The target is a cyclic nucleotide-binding domain-containing protein from Actinomycetota, and the sequence shown may be only one domain of it.

Target sequence: MAERSEVERLAGVELFTGLTRKELRVIAGLAKALSFPEGAVVAEEGTPGGRFFLILDGEAKVTVGNRTRRVLRAGDYFGEISLIDGQPRSATIVAATPLRTLALAEWNFRSALLTNPGIARKLLVELCRRLRSAESSVTA

Starting binder sequence: MSALLEQLERLLRFFDRFGEDDPEAREFVLDGVFELIAEYNRGGPPDQREYARELRRELDAAERRLERRRRAAQ

Computed backbone of the complex, before any changes:
């Protein structure tokens, strides 16, 4: 039941476009379930290390310079690009309620790509698609 | 942007030739892609033309090395 819910939520992550259910299970298996009490800092602005978080339950707020810019809910995620470039994001994420997440570190994601050529290829195709889309929007 | 997209497409083609069956080739491609994206996010594409040329030279050398390795294994 929880494993099925995690896979279904991972299917909504744009970076994982085209992954099969079996491939999404590989990703889920390398992630860790992390819980945060209300008020806990989930990710701090400027902290080194690339990490991805998918919210399973609860709400988080995205802050920049102590101002709330956005509220994230179950099914929302952050740190997607940090899986690729290993860089921290410029925002601090704070649990607005008790928060349950699925967390994936950049090095575990890289390990999955090295051992699963099908996943690796689909990631490369998605990155190409994003760059083409960005280039096309400039020509309009 | 088009120089960066061209290099990413070269890495994908290299992956299609070698990456399915060769873990070292997979690692080489993934290192190249992750570094290219990190550089793009850090400074943007106009400053990266020499980076792209160096990557192209590295891909050519890696292809020759992998072809030589495949022949030696036969």
């Amino acid at each position: 039941m929880a494993e099925r819910s995690e896979v279904e939520r991972l299917a909504g992550v744009e970076l994982f476009t085209g992954l099969t259910r079996k491939e999404l299970r590989v990703i889920a298996g390398l992630a860790k379930a992390l819980s945060f009490p209300e008020g806990a800092v989930v990710a701090e602005e400027g902290t080194p290390g690339g990490r991805f978080f998918l919210i399973l339950d609860g709400e988080a707020k995205v802050t920049v310079g102590n101002r709330t810019r956005r509220v994230l809910r179950a099914g929302d995620y952050f740190g997607e690009i940090s899986l690729i470039d290993g860089q921290p994001r410029s925002a601090t994420i704070v649990a607005a309620t008790p928060l349950r997440t699925l967390a994936l570190a950049e090095w575990n994601f890289r390990s999955a790509l090295l051992t699963n050529p099908g996943i690796a290829r689909k990631l490369l195709v998605e990155l190409c698609r994003r760059l083409r889309s960005a280039e096309s929007s400039v020509t309009a | 942007m088009s120089a960066l997209l061209e290099q990413l497409e070269r890495l994908l083609r290299f992956f299609d030739r070698f990456g399915e069956d060769d873990p070292e080739a997979r690692e080489f491609v993934l290192d190249g892609v992750f570094e290219l994206i990190a550089e793009y996010n850090r400074g943007g594409p106009p400053d990266q033309r020499e980076y792209a040329r160096e990557l192209r030279r590295e891909l050519d050398a890696a292809e020759r090395r992998l072809e030589r390795r495949r022949r030696a294994a036969q």

Nothing here was tested in a laboratory: every structure, and every rise or fall in binding, is a model's prediction.

Take the starting binder as the first baseline, meaning the best design so far, which is replaced only when a new design improves on it. Phe15 of the binder sits in its first helix. What happens with the edit p.Phe15His?

Computed binding goes down, and the baseline stays as it is. The binder's Phe15 lies against the target's Pro117, Ala120, Arg121 and Leu124. His15 keeps three of these neighbours but loses Ala120, and its side chain gains a hydrogen bond to the backbone of the target's Pro117. Away from the edit, the binder's Ala38 also loses its contact with the target's Asp85. A likely reason is that this mostly nonpolar patch suits a large, greasy ring better than a smaller, more polar one, and that one new hydrogen bond doesn't make up the difference.

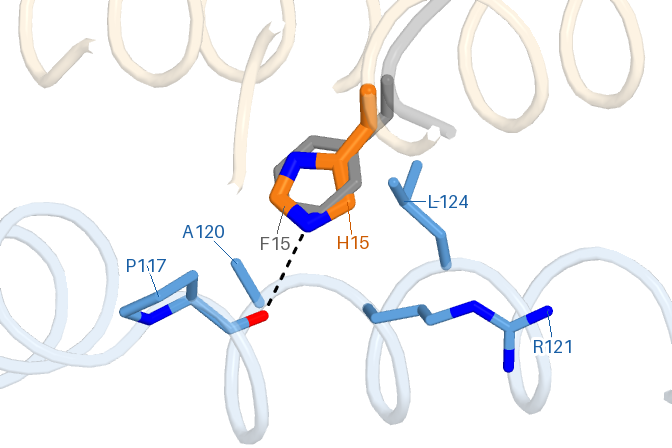
Close-up of p.Phe15His, with the old side chain in gray, the new one in orange and the target's Pro117, Ala120, Arg121 and Leu124 in blue. Dashes in these pictures mark polar contacts in a single prediction; the discussion ignores those that don't recur across predictions.

Now change three polar or charged binder residues at once: p.Glu9Asn in the first helix, with p.Arg26Asn and p.Asn41Gln in the second. Does the interface survive?

Computed binding goes down sharply, so none of the three edits is kept. In the baseline, the binder's Glu9 forms a salt bridge with the target's Arg132. The side chain of Arg26 hydrogen-bonds to the backbone of the target's Leu114 and rests on Pro117, while Asn41 hydrogen-bonds to the target's Asp85. For the new design the model finds no placement it can trust, so the replacement contacts can't be read. Losing the charges of Glu9 and Arg26 may well contribute, but the edits came together and none can be blamed alone.

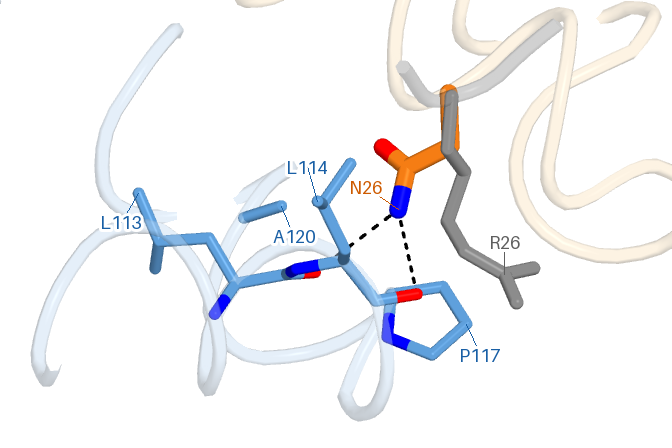
Close-up of p.Arg26Asn, with the target's Leu113, Leu114, Pro117 and Ala120.

Phe34 is in the middle of the binder's second helix. Would a smaller nonpolar side chain, p.Phe34Leu, serve as well?

It would not: computed binding goes down, and Phe34 remains in the baseline. The phenylalanine touches the target's Ile84, Leu113 and Leu123, whereas Leu34 reaches only Ile84. Elsewhere the binder's Leu5 gains contact with the target's Glu135 and Ile37 gains Leu127, while Ala38 loses Asp85. The probable cause is size, since leucine is too small to cover all the surface that the aromatic ring covers.

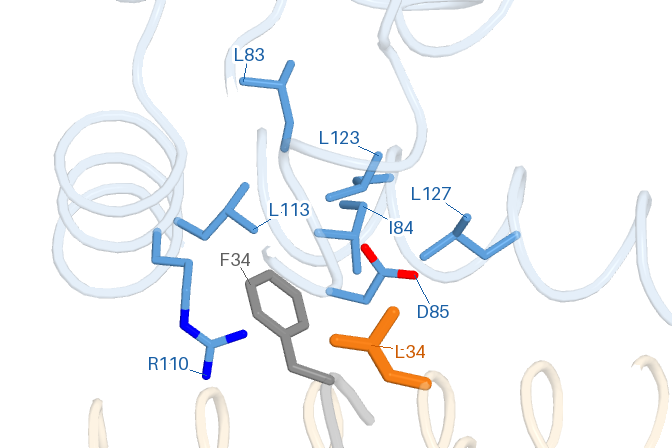
Close-up of p.Phe34Leu, with the target's Leu83, Ile84, Asp85, Arg110, Leu113, Leu123 and Leu127.

Next, consider p.Glu27Phe, which puts an aromatic ring in place of a negative charge on the binder's second helix. Is the extra nonpolar surface worth having?

Computed binding goes down, and the edit is dropped. Both the old Glu27 and the new Phe27 rest against the target's Leu114, and no other contact is seen to change. The contacts therefore don't explain the fall. They show only that a greasier side chain beside a leucine brings no automatic gain.

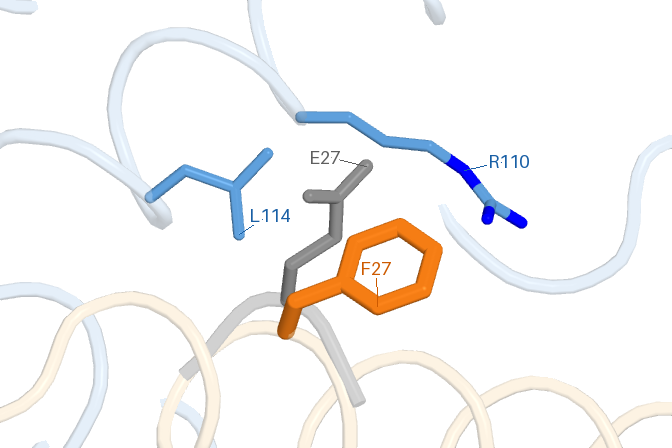
Close-up of p.Glu27Phe, with the target's Arg110 and Leu114.

Return to binder position 15 in the first helix, this time with p.Phe15Thr. How does a small side chain carrying a hydroxyl group compare with the ring?

Computed binding goes down sharply, and the baseline keeps Phe15. That ring covers the target's Pro117, Ala120, Arg121 and Leu124, but with Thr15 the model no longer offers a dependable pose, so no new contacts can be described. Threonine is both smaller and more polar than phenylalanine, which probably leaves the nonpolar part of this patch poorly covered.

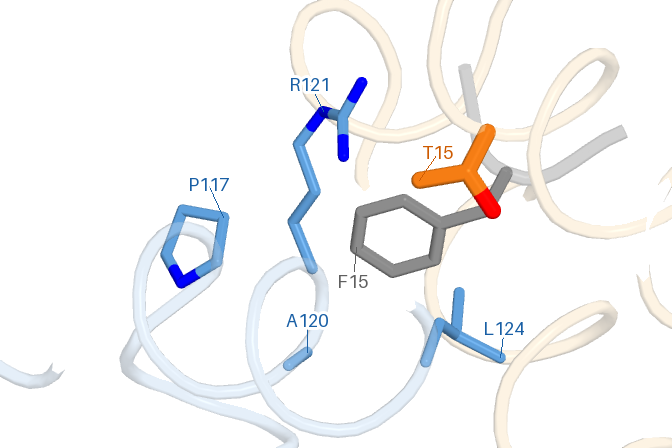
Close-up of p.Phe15Thr, with the target's Pro117, Ala120, Arg121 and Leu124.

What if p.Asp16Asn, in the binder's first helix, is combined with p.Ala38Ile and p.Asn41Leu near the end of its second?

Computed binding goes down sharply, and the baseline is unchanged. There, the binder's Asp16 makes a salt bridge with the target's Arg121, Ala38 sits against Asp85, and Asn41 hydrogen-bonds to that same Asp85. The model can't place the triple variant reliably. Asparagine has no charge to pair with arginine, and leucine can't hydrogen-bond through its side chain, so lost polar pairing is a reasonable suspicion. How much each edit matters remains unknown.

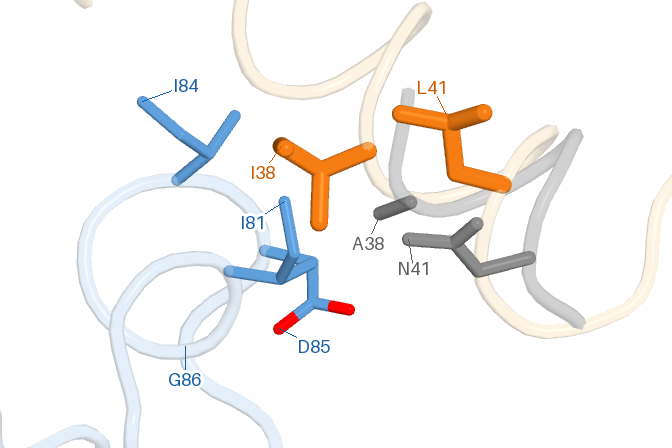
Close-up of p.Asn41Leu and p.Ala38Ile, with the variant laid onto the earlier design's pose and the target's Ile81, Ile84, Asp85 and Gly86 drawn.

Leu12 lies on the binder's first helix. What does p.Leu12Ser do?

Computed binding goes down, and leucine stays. Leu12 nestles against the target's Leu124 and Val125, while Ser12 only grazes Leu124 and Cys128. The binder's Leu5 picks up the target's Glu135, but the salt bridge between the binder's Asp16 and the target's Arg121 disappears. Serine is small and polar, so it probably covers this nonpolar spot too thinly.

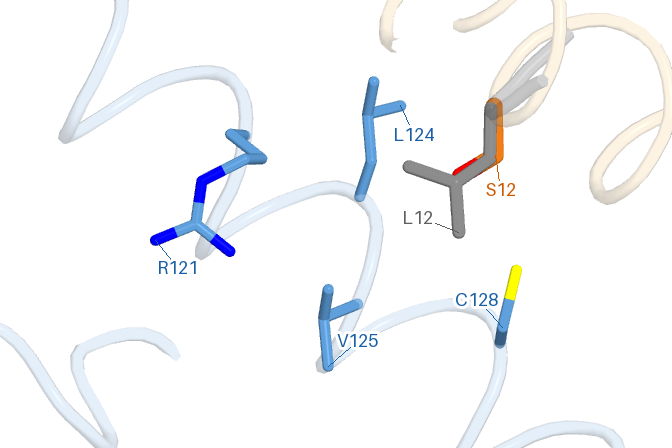
Close-up of p.Leu12Ser, with the target's Arg121, Leu124, Val125 and Cys128.

If leucine is small for position 34, is tryptophan an answer? This design carries p.Phe34Trp together with p.Asp31Trp and p.Asn41His, all on the binder's second helix.

Computed binding goes down sharply, and all three edits are discarded. The baseline's Asp31 forms a salt bridge with the target's Arg110, but Trp31 finds no lasting partner on the target. Trp34 keeps Ile84, adding a hydrogen bond to its backbone, and gains Arg110, yet it loses the target's Leu113 and Leu123. His41 rests against Asp85, where Asn41 had hydrogen-bonded to it. The binder's Met1 also loses Glu135. Giving up the negative charge opposite Arg110 is one plausible cost, though the edits can't be separated.

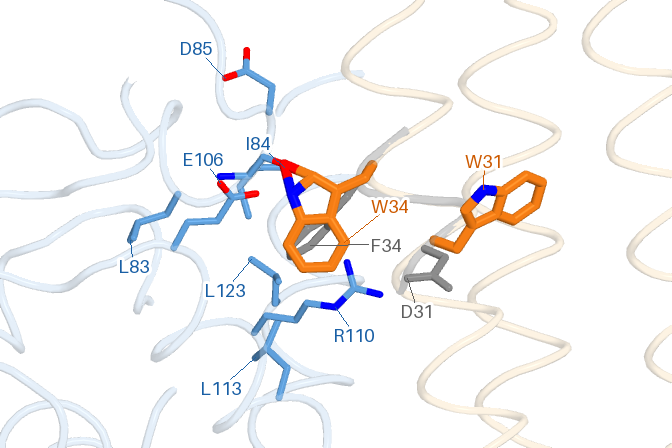
Close-up of p.Phe34Trp and p.Asp31Trp, with the target's Leu83, Ile84, Asp85, Glu106, Arg110, Leu113 and Leu123.

Another trio joins p.Leu5Gln in the binder's first helix to p.Arg26Phe and p.Asp31Phe in its second. What follows when two charged residues become aromatic and a leucine becomes polar?

Computed binding goes down sharply, so the baseline holds. It has Leu5 against the target's Leu131 and Arg132, the side chain of Arg26 hydrogen-bonded to the backbone of Leu114 and resting on Pro117, and Asp31 in a salt bridge with Arg110. The new binder has no trustworthy modelled position. Phenylalanine can't replace the charge of either residue, which may be part of the trouble, but the design doesn't show which edit does the harm.

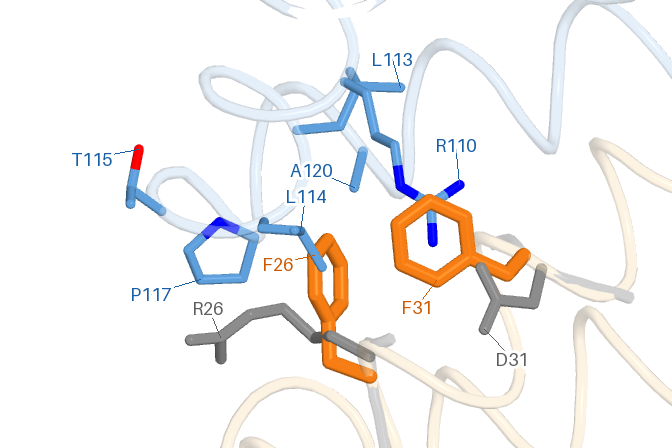
Close-up of p.Arg26Phe and p.Asp31Phe, with the variant laid onto the earlier design's pose and the target's Arg110, Leu113, Leu114, Thr115, Pro117 and Ala120 drawn.

Leucine and isoleucine contain the same atoms, arranged differently. Does p.Leu30Ile, on the binder's second helix, matter at all?

Computed binding goes up, and Ile30 becomes part of the baseline. Both side chains lie against the target's Leu113 and Leu114. The one recorded difference is elsewhere: the binder's Phe34 now also touches the target's Phe109. The altered shape of the side chain may let the neighbouring surfaces settle a little differently, but the contacts only hint at this.

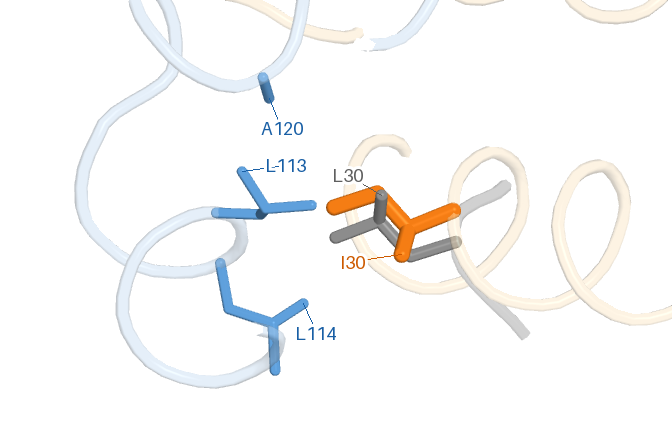
Close-up of p.Leu30Ile, with the target's Leu113, Leu114 and Ala120.

Arg42 closes the binder's second helix, just before two glycines. With Ile30 now in place, how does p.Arg42Pro fare?

Computed binding goes down, and the arginine is retained. Arg42 only brushes the target's Gln87, whereas Pro42 sits against Val138. The binder's Tyr40 gains a hydrogen bond to the target's Glu135, but Phe34 loses Phe109. Two contacts arrive and the total still falls, so the contacts alone don't account for the result.

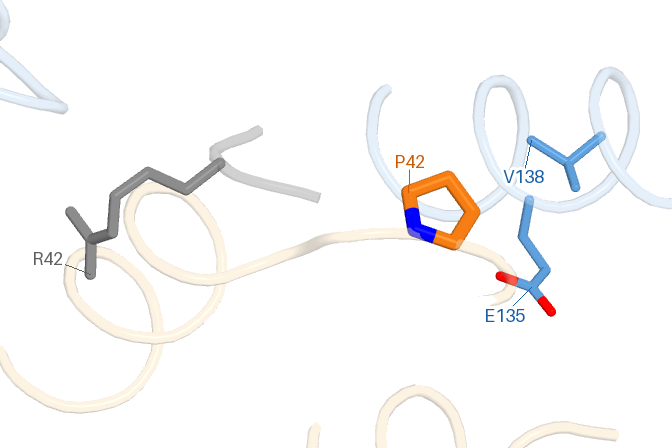
Close-up of p.Arg42Pro, with the old binder laid onto the new pose and the target's Glu135 and Val138 drawn.

One residue earlier is Asn41, which has so far been edited only in company. What does p.Asn41Arg do by itself?

Computed binding stays about level, so the edit isn't carried forward. The hydrogen bond from the binder's Asn41 to the target's Asp85 gives way to a salt bridge between Arg41 and the same aspartate, and Arg41 also lies against Ile81. A positive charge suits Asp85, but it seems to replace the earlier polar link without adding to the total.

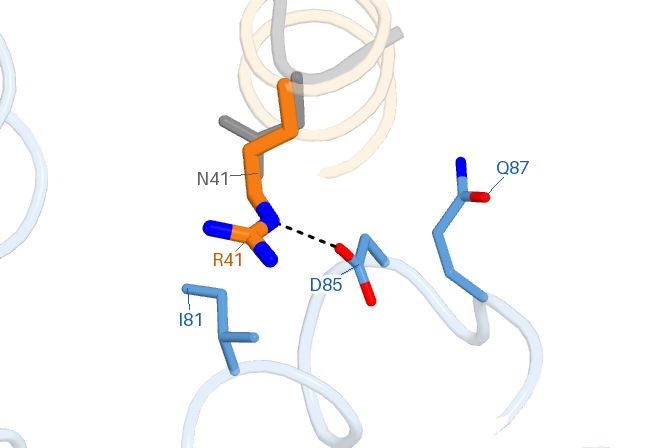
Close-up of p.Asn41Arg, with the target's Ile81, Asp85 and Gln87.

Does the large ring of Tyr40, on the binder's second helix, earn its place? Try p.Tyr40Val.

Computed binding hardly moves, and tyrosine stays in the baseline. Tyr40 touches the target's Leu131 and Ala134, while Val40 keeps only Leu131. The binder's Met1 gains contact with Leu131 as well. Valine is nonpolar, which probably lets it hold on to the leucine despite its smaller size.

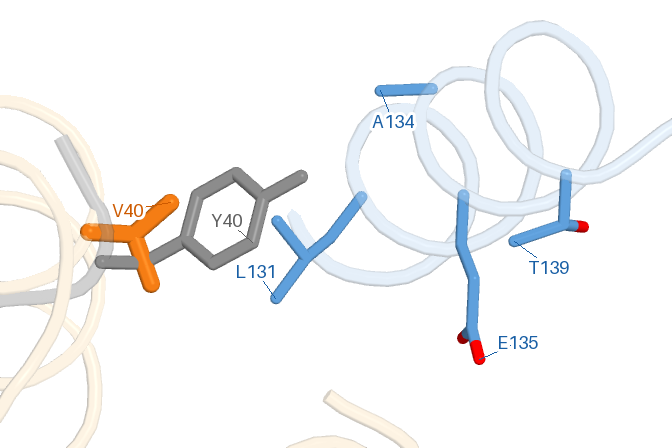
Close-up of p.Tyr40Val, with the target's Leu131, Ala134, Glu135 and Thr139.

Glu20 is in the loop between the binder's first two helices. What does reversing its charge, p.Glu20Lys, achieve?

Computed binding goes up, and Lys20 joins Ile30 in the baseline. The position itself offers little explanation, since glutamate and lysine alike do no more than skim the target's Pro117. The changes lie further off. The binder's Val29 gains the target's Leu124, Leu36 gains Leu131, and Tyr40 gains a hydrogen bond to Glu135, while Ala38 loses Asp85. Why a loop edit should go with these shifts isn't clear.

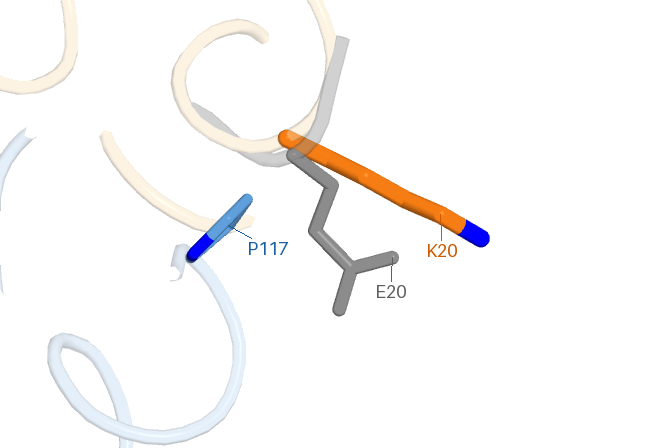
Close-up of p.Glu20Lys, with the target's Pro117.

The baseline has now changed twice. Does that make the first helix more forgiving of p.Phe15His?

Computed binding goes down again, and Phe15 stays. As before, His15 gives up the target's Ala120, keeps Pro117, Arg121 and Leu124, and hydrogen-bonds through its side chain to the backbone of Pro117. Several other contacts are reshuffled: the backbone of the binder's Ser2 gains a hydrogen bond to the target's Glu135 and Leu8 gains Leu127, but Leu5 loses Glu135, Leu12 loses Cys128, and Ile30 trades Leu124 for Leu114. The same inference holds in both backgrounds, that a polar ring is a weaker match for this patch.

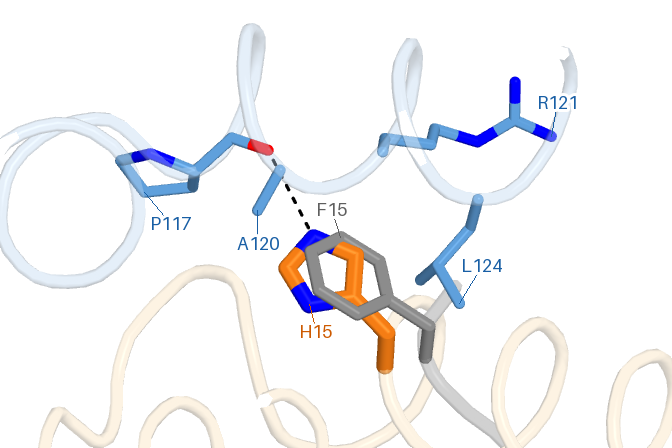
Close-up of p.Phe15His in the later baseline, with the target's Pro117, Ala120, Arg121 and Leu124.

Three edits come together next: p.Met1Ser at the start of the binder, p.Phe14Leu in its first helix and p.Val33Ala in its second. All make the side chain smaller. What is the combined effect?

Computed binding goes up, and all three enter the baseline. Met1 has no lasting contact with the target, and Ser1 just grazes Glu135. Position 14 makes no stable contact before or after. Val33 sits against the target's Leu124 and Leu127, while Ala33 touches them only lightly. Elsewhere, the binder's Leu8 gains Leu127, and Ile30 gains Leu114 and Ala120 but loses Leu124. Leu5 loses Glu135, and Phe34 loses Leu127. The smaller alanine may let the helices sit differently, but no single edit can be given the credit.

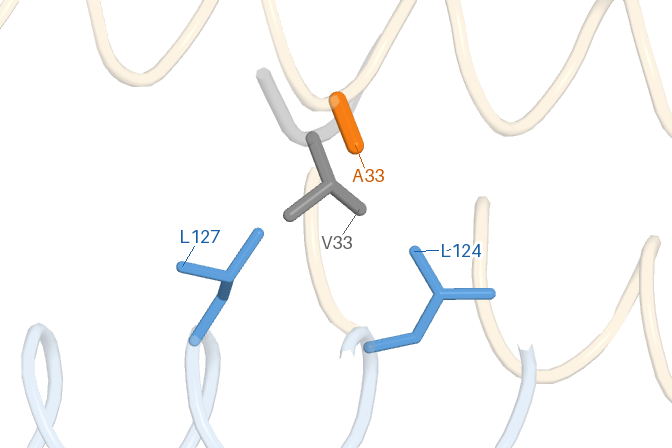
Close-up of p.Val33Ala, with the target's Leu124 and Leu127.

Leu5, on the binder's first helix, faces a mixed patch of the target. Is a long, positively charged side chain, p.Leu5Arg, an improvement?

Computed binding is essentially unchanged, and leucine is kept. Both residues lie against the target's Leu131 and Arg132. Arg5 also reaches Glu135 and forms a salt bridge with it, and the binder's Glu9 gains contact with Cys128. The attraction to Glu135 may be offset by placing a positive charge close to the target's Arg132.

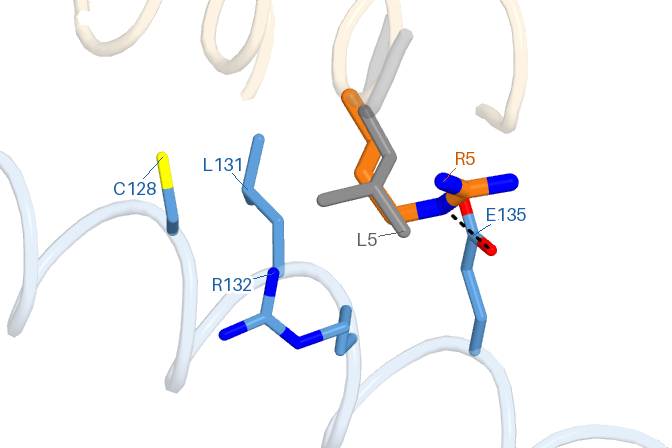
Close-up of p.Leu5Arg, with the target's Cys128, Leu131, Arg132 and Glu135.

Finally, look again at binder position 40 on the second helix, now with p.Tyr40His. Does a smaller, more polar ring change anything?

Computed binding stays about where it was, and the baseline keeps Tyr40. Tyrosine and histidine each rest against the target's Leu131, with no other change seen. This contact appears undemanding, since valine preserved it too.

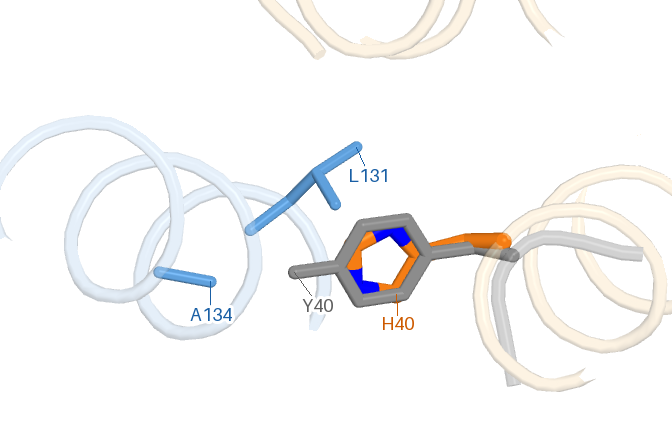
Close-up of p.Tyr40His, with the target's Leu131 and Ala134.

The best design overall is therefore the starting binder with p.Leu30Ile, p.Glu20Lys, p.Met1Ser, p.Phe14Leu and p.Val33Ala, and its computed binding is far above that of the start.

Final binder sequence: SSALLEQLERLLRLFDRFGKDDPEAREFVIDGAFELIAEYNRGGPPDQREYARELRRELDAAERRLERRRRAAQ

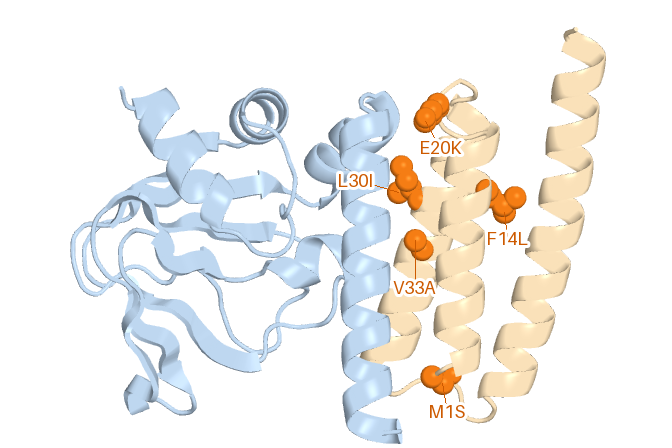
The whole final complex, with the target in pale blue, the binder in pale orange and the side chains that differ from the start as orange spheres.

What, then, does this target want from a binder? The predictions favor two helices that set nonpolar side chains against the target's leucine-rich surface and place charges opposite its arginines. Binder position 15 calls for a large nonpolar ring: histidine lowers computed binding in two backgrounds, and threonine lowers it sharply. Position 12 favors leucine over small, polar serine. Position 34 favors phenylalanine, with leucine too small; tryptophan fails there only alongside other edits, so its own effect is uncertain. At position 30, isoleucine is preferred to leucine.

Among the charged positions, Glu9, Asp16 and Asp31 of the binder pair with the target's Arg132, Arg121 and Arg110, and the side chain of Arg26 holds the backbone of Leu114. Keeping them looks prudent, although each was removed only in groups of edits. Glu27 is better left alone than made phenylalanine, and in the final model it forms a salt bridge with the target's Arg110.

Other places are more tolerant. Position 5 accepts leucine or arginine, position 40 accepts tyrosine, valine or histidine, and position 41 accepts asparagine or arginine facing the target's Asp85. Lysine is favored over glutamate at position 20, for reasons the contacts don't reveal, and the smaller residues at 1, 14 and 33 are supported only as a set. What to avoid is polar or undersized replacements at positions 12 and 15, proline at 42, and the loss of several polar or charged partners at once.